Interviewer: The target is a flavoprotein oxidoreductase from Alphaproteobacteria: MMAAAVKVVTTSGPAGRAGLTVTAACSVCQDPPRLLVCVNGTASAHPFLLQNARLTLNILATDQQEIAMAFAGKVTQEKRFDIGEWTEDECGQPSLRGACAHFTCSVHETMQSGTHTIFICNVHVASGDKDKLPLIYFDRNMMPLAKVA

The starting nanobody, numbered sequentially along its chain, is: QVQLQESGGGLEQAGDSLRLSCAASGLTFSKYAFGWFRQAPGKEREFVAYISWGGINAYYTNSVKGRFTISRDNAKNTVYLQMNSLKPEDTAVYYCARARRGSSVLSAEGYDYWGQGTQVTVSS

Designer: All structures here are computed, and every verdict rests on predicted interface quality rather than measured affinity.

Interviewer: What does G54K do in the binder's CDR2?

Designer: Its predicted effect is strongly negative. Gly54 hydrogen-bonds through its backbone to the target's Glu88, and with lysine there the complex cannot be modelled reliably. A positive charge near glutamate looks attractive, but this loop may need glycine's small size or backbone freedom. The starting design remains the template.

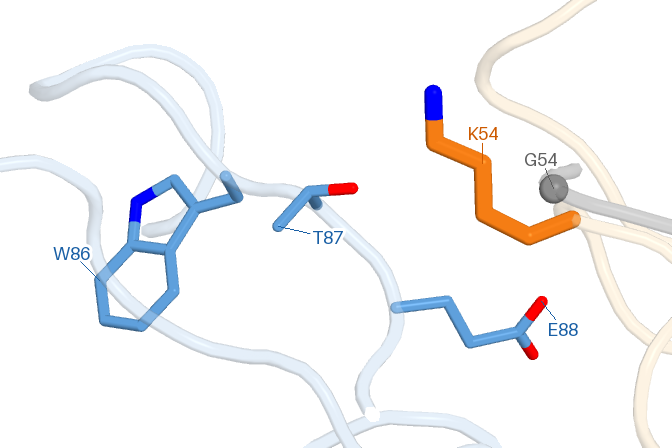
G54K near the target's Trp86, Thr87 and Glu88, with the old side chain gray, the new one orange and target residues blue. The close-ups each come from a single predicted structure, whose polar contacts are dashed; the text counts only contacts that most of the models share.

Interviewer: What about N57Q/A58T/S104R, spanning CDR2 and CDR3?

Designer: This variant is predicted to bind better and becomes the template. Asn57 hydrogen-bonds to the backbone of the target's Gly92; the longer Gln57 rests against Gly92 and reaches the target's Ser12, bonding to its side chain and backbone. Position 58 makes no lasting contact either way. Arg104 keeps serine's backbone bond to the target's Ala15 but loses the bond to Pro14. Glutamine's reach may help, but no single mutation can be credited.

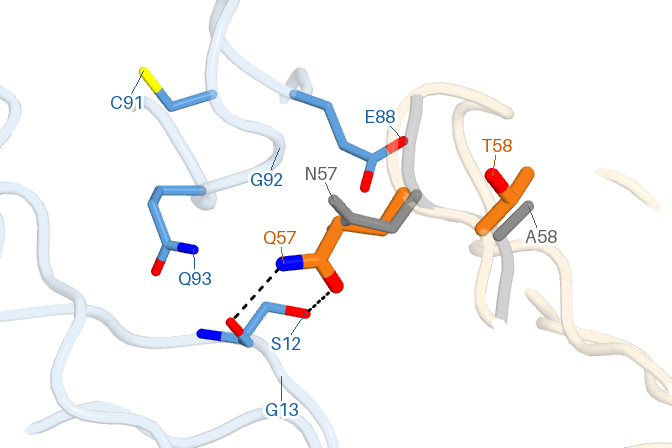
N57Q and A58T near the target's Ser12, Glu88 and Gly92.

Interviewer: How does G102P fare in CDR3?

Designer: The calculation disfavors it. Gly102 only grazes the target's Arg17 and Phe48, whereas proline lies against Phe48, Gln77 and Glu78, and the binder's Ser103 gains a backbone bond to the target's Gly16. The added contacts don't explain the decline; perhaps the rigid ring strains the loop.

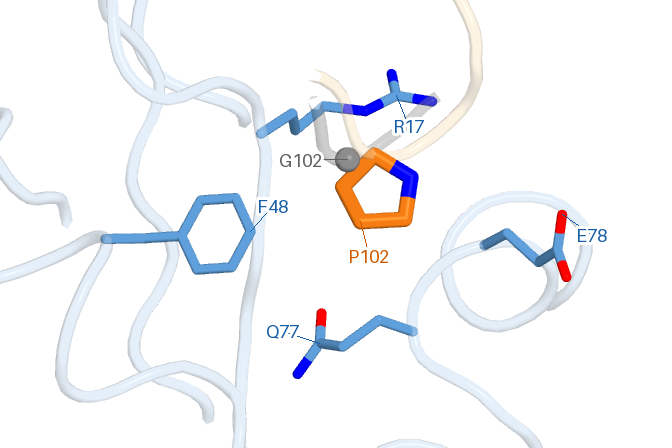
G102P near the target's Arg17, Phe48, Gln77 and Glu78.

Interviewer: And R101S, one residue earlier?

Designer: The predicted effect is positive, so it joins the template. Arg101 forms a salt bridge with the target's Asp82 but sits close to the positively charged Arg17. Serine gives up that bridge, hydrogen-bonds to Arg17 and touches the target's Glu78. The binder's Arg100 now pairs with Glu78, while its Gln57 shifts from the Ser12 side chain toward Gly92. Replacing repulsion with a hydrogen bond probably outweighs the lost bridge.

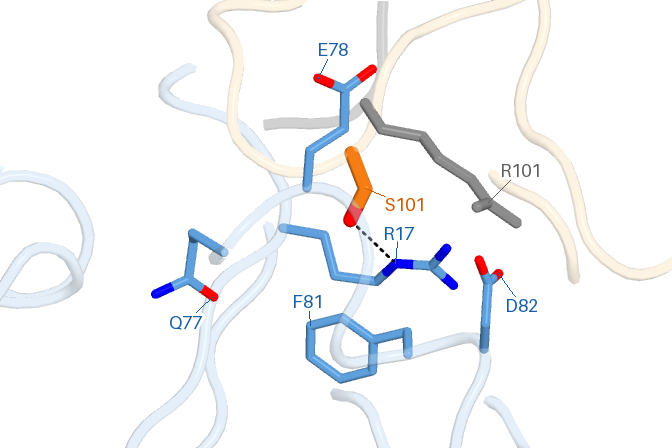
R101S near the target's Arg17, Glu78 and Asp82.

Interviewer: What happens with R100L/S103D/D112N, all in CDR3?

Designer: Binding is predicted to be much worse. Leu100 cannot maintain the salt bridge to the target's Glu78 and hardly reaches it. Asp103, like serine, only brushes the target's Ala15, Gly16 and Phe48. Asn112 removes a negative charge near Glu78, which sounds helpful but does not rescue the variant. The lost bridge is a suspect, though these mutations come together.

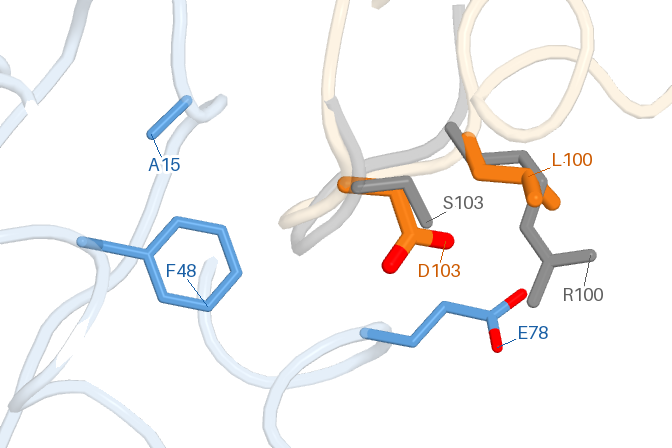
R100L and S103D near the target's Ala15, Phe48 and Glu78.

Interviewer: What does R100Y do by itself?

Designer: It is disfavored by the calculation. Tyrosine leans on the target's Glu78 but cannot form arginine's salt bridge. The binder's Gln57 regains its bond to Ser12 and its Asp112 no longer sits near Glu78, yet neither compensates. This suggests that the charge at position 100 matters.

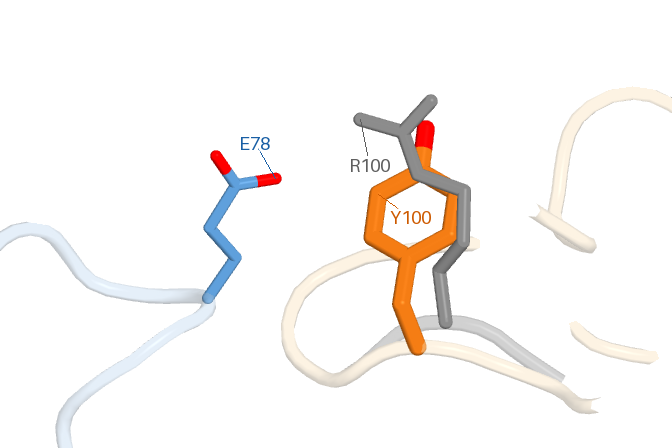
R100Y beside the target's Glu78.

Interviewer: How does G102P behave now that the template has Ser101?

Designer: Here the predicted effect is strongly negative. In this template, Gly102 has a backbone hydrogen bond with the target's Arg17. Proline again meets Phe48, Gln77 and Glu78, but that bond disappears, as does the binder's Arg100 bridge to Glu78. Proline lacks a backbone NH and restricts the loop, and with more to disrupt here, it plausibly costs more.

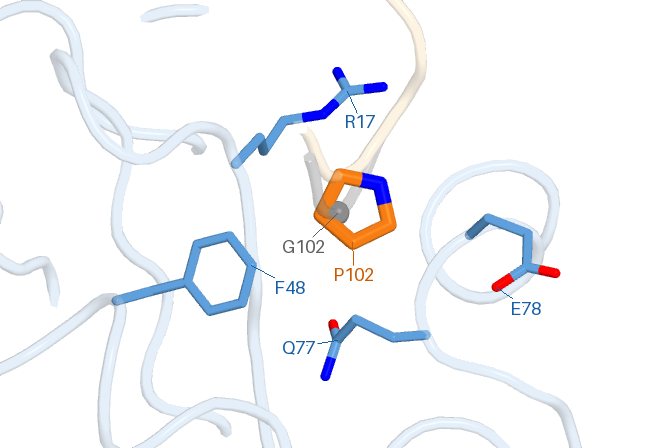
G102P in the Ser101 template, near the target's Arg17, Phe48, Gln77 and Glu78.

Interviewer: And the combination S101R/G102P/L106T in CDR3?

Designer: It is predicted to bind far worse, and no dependable arrangement emerges. In the template, Ser101 and Gly102 both hydrogen-bond to the target's Arg17, and Leu106 rests on its Pro14. The variant restores a positive charge, stiffens the loop and shrinks a hydrophobic side chain. Each could contribute, but their shares are unknown.

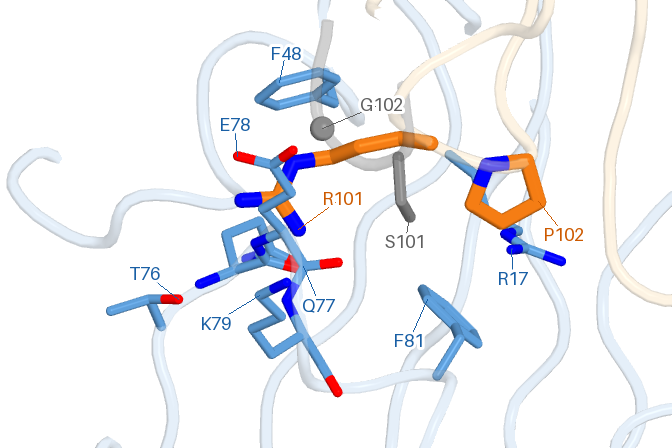
S101R and G102P laid onto the template's pose, near the target's Arg17, Phe48 and Glu78.

Interviewer: Back in CDR2, what does S52Y give?

Designer: The calculation strongly disfavors it. Ser52 hydrogen-bonds to the target's Glu88, while the tyrosine variant has no trustworthy placement. Tyrosine also has a hydroxyl, but carries it much farther out, on a ring that probably does not fit.

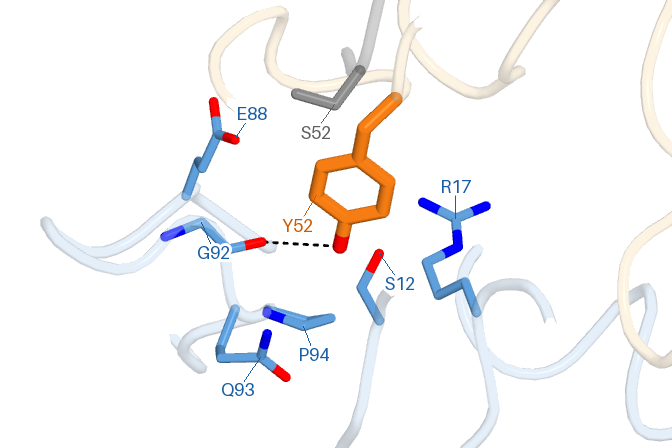
S52Y near the target's Ser12, Arg17, Glu88 and Gly92.

Interviewer: What about S101T in CDR3?

Designer: The predicted effect is negative. Threonine still touches the target's Glu78 but loses serine's hydrogen bond to Arg17, and the binder's Arg100 loses its salt bridge. A new bond from its Arg104 to the target's Gln51 is not enough. The extra methyl group may turn the hydroxyl away or displace the loop.

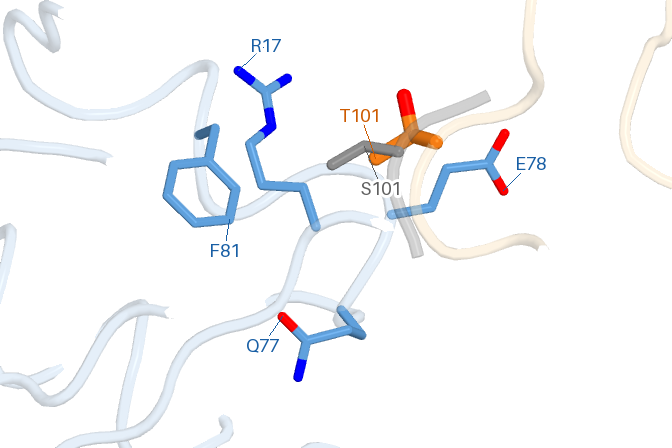
S101T near the target's Arg17, Gln77, Glu78 and Phe81.

Interviewer: How does V105Q do, farther along that loop?

Designer: That variant is predicted to bind much worse. Val105 sits against the target's Pro14 and shares a backbone hydrogen bond with it. Glutamine loses both and contacts Gly16 instead, and the binder's Arg104 lets go of Ala15. A compact hydrophobic side chain seems better at holding these backbones together.

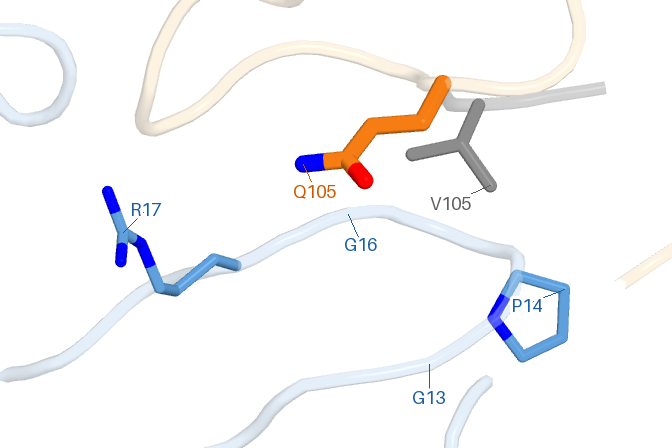
V105Q near the target's Gly13, Pro14, Gly16 and Arg17.

Interviewer: And Y59S in CDR2?

Designer: Its predicted effect is strongly negative, with the binding position left uncertain. Tyr59 covers the target's Gly13 and Pro14. Aromatic rings stack well against glycine and proline, and serine is presumably too small to replace that surface.

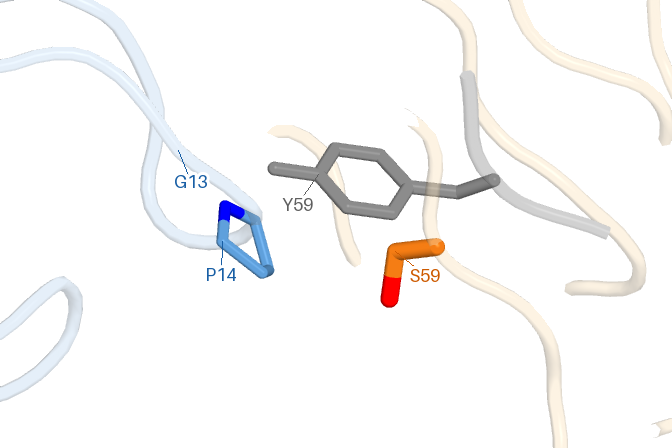
Y59S near the target's Gly13 and Pro14.

Interviewer: What does V105F do in CDR3?

Designer: It is heavily disfavored by the calculation. Phenylalanine still contacts the target's Pro14, but valine's backbone bond is gone. Contacts shift elsewhere too: the binder's Trp53 exchanges Ser12 for Trp86, and its Arg100 loses the bridge to Glu78. Taken with glutamine, this suggests that position 105 needs valine's size and shape, since hydrophobicity alone is insufficient.

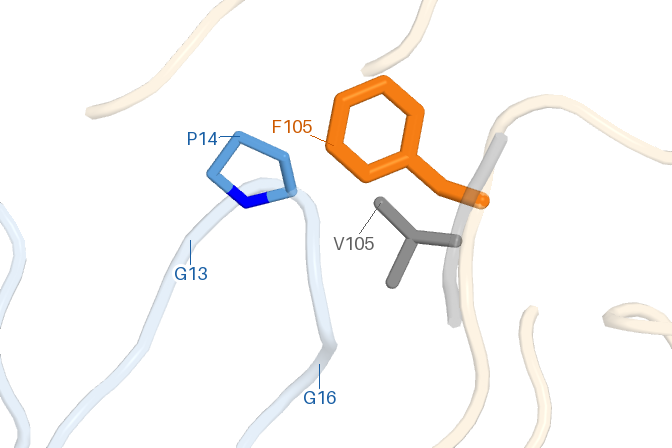
V105F near the target's Gly13, Pro14 and Gly16.

Interviewer: How about S52H in CDR2?

Designer: Binding is predicted to be far worse. Histidine could in principle replace serine's hydrogen bond to the target's Glu88, but the model finds no convincing fit. As with tyrosine, bulk is the likely problem.

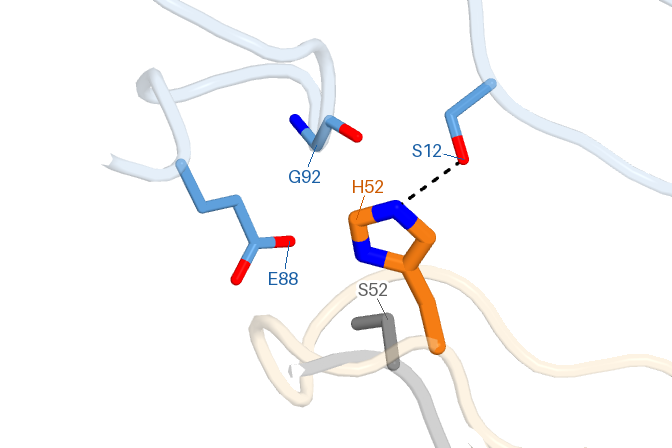
S52H near the target's Ser12, Glu88 and Gly92.

Interviewer: What comes of S52R/S101N/G102S, across both loops?

Designer: The calculation disfavors it by a wide margin. Arg52 contacts the target's Ser12 and Glu88 and bonds to the Gly92 backbone, but serine's bond to Glu88 is lost, along with the binder's Gln57 bonds to Ser12 and Gly92. Asn101 hydrogen-bonds extensively with the target's Arg17 and Glu78, while Ser102 loses glycine's backbone bond to Arg17. Crowding at position 52 would fit the other substitutions there, but this variant cannot assign blame.

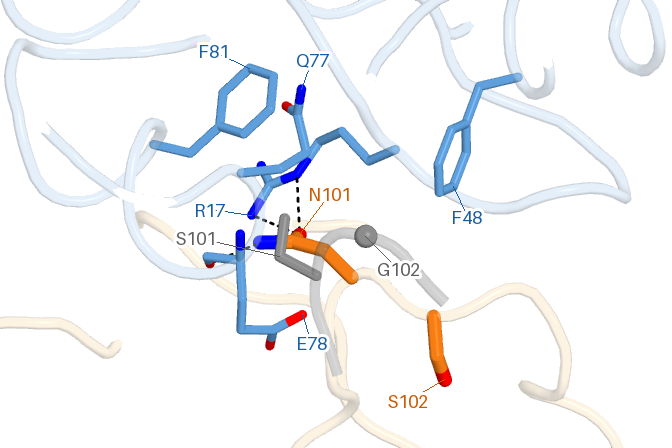
S101N and G102S near the target's Arg17, Phe48 and Glu78.

Interviewer: And R104F in CDR3?

Designer: The predicted effect is strongly negative. Phenylalanine keeps arginine's backbone bond to the target's Ala15 and adds packing against Pro14 and Ala15. These contacts don't account for the result.

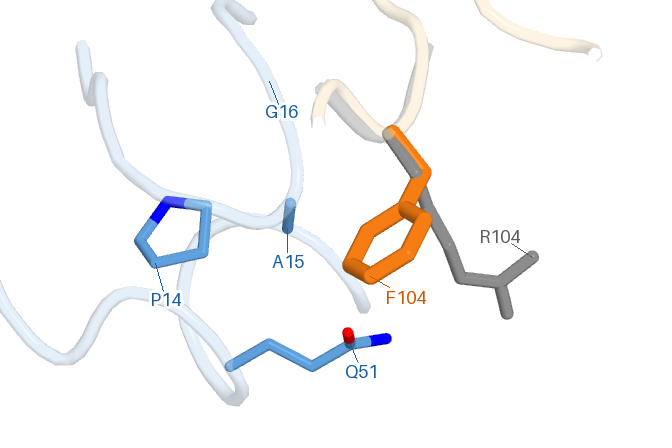
R104F near the target's Pro14, Ala15, Gly16 and Gln51.

Interviewer: What does A33E do in CDR1?

Designer: It is favored by the calculation and enters the template. Ala33 has no consistent contact, whereas glutamate lies along the target's Arg17 and forms a salt bridge with it. The binder's Arg100 also packs against Glu78, and its Gln57 switches from the backbone of Ser12 to the side chain. The gain probably comes from giving Arg17 an opposite charge at a previously unused position.

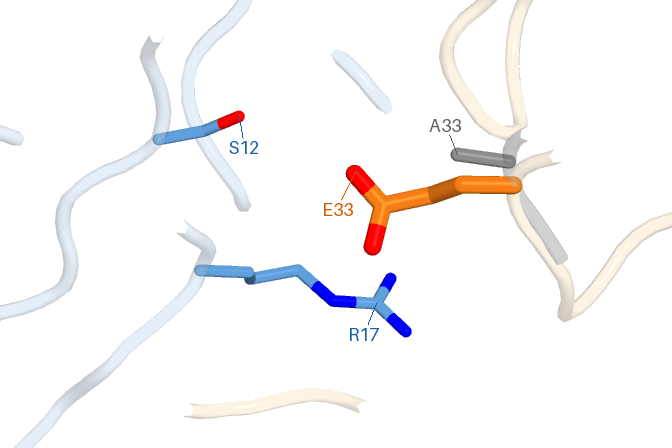
A33E near the target's Ser12 and Arg17.

Interviewer: Which design comes out best overall?

Designer: The one carrying A33E/N57Q/A58T/R101S/S104R, which has a confidently modelled interface and is predicted to bind far better than the start: QVQLQESGGGLEQAGDSLRLSCAASGLTFSKYEFGWFRQAPGKEREFVAYISWGGIQTYYTNSVKGRFTISRDNAKNTVYLQMNSLKPEDTAVYYCARARSGSRVLSAEGYDYWGQGTQVTVSS

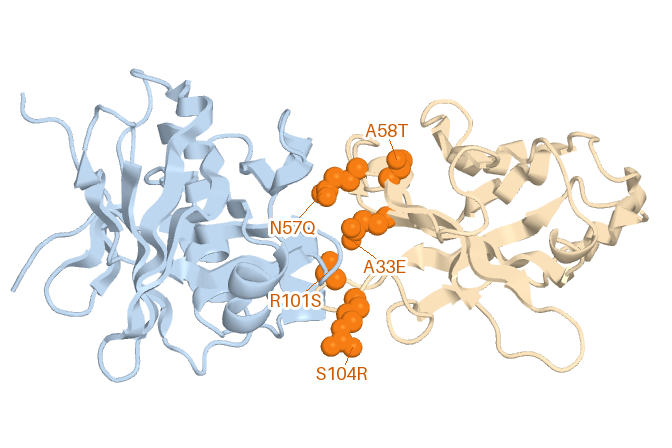
The whole final complex, with the target pale blue, the binder pale orange and side chains that differ from the start as orange spheres.

Interviewer: What does this target want from a binder?

Designer: The predictions favor matched charges and small residues where the loops approach closely. The target's Arg17 is best met by the binder's acidic Glu33, the hydroxyl of Ser101 and the backbone of Gly102, while its helical Glu78 pairs with a positive Arg100.

On the target's strands, Glu88 takes hydrogen bonds from the binder's Ser52 and the backbone of Gly54, Gly55 and Ile56. The binder's Trp53 packs broadly alongside, and Gln57 links the target's Ser12 and Gly92. Around the target's Pro14, the predictions favor the binder's aromatic Tyr59 and compact Val105, with Leu106 adding packing and Arg104 bonding to the Ala15 backbone.

They argue against bulk at binder positions 52, 54 and 105, anything as small as serine at 59, losing the charge at 100, arginine or threonine at 101, proline at 102 and phenylalanine at 104. Extra contacts alone do not ensure better predicted binding, especially when they displace existing backbone hydrogen bonds or salt bridges.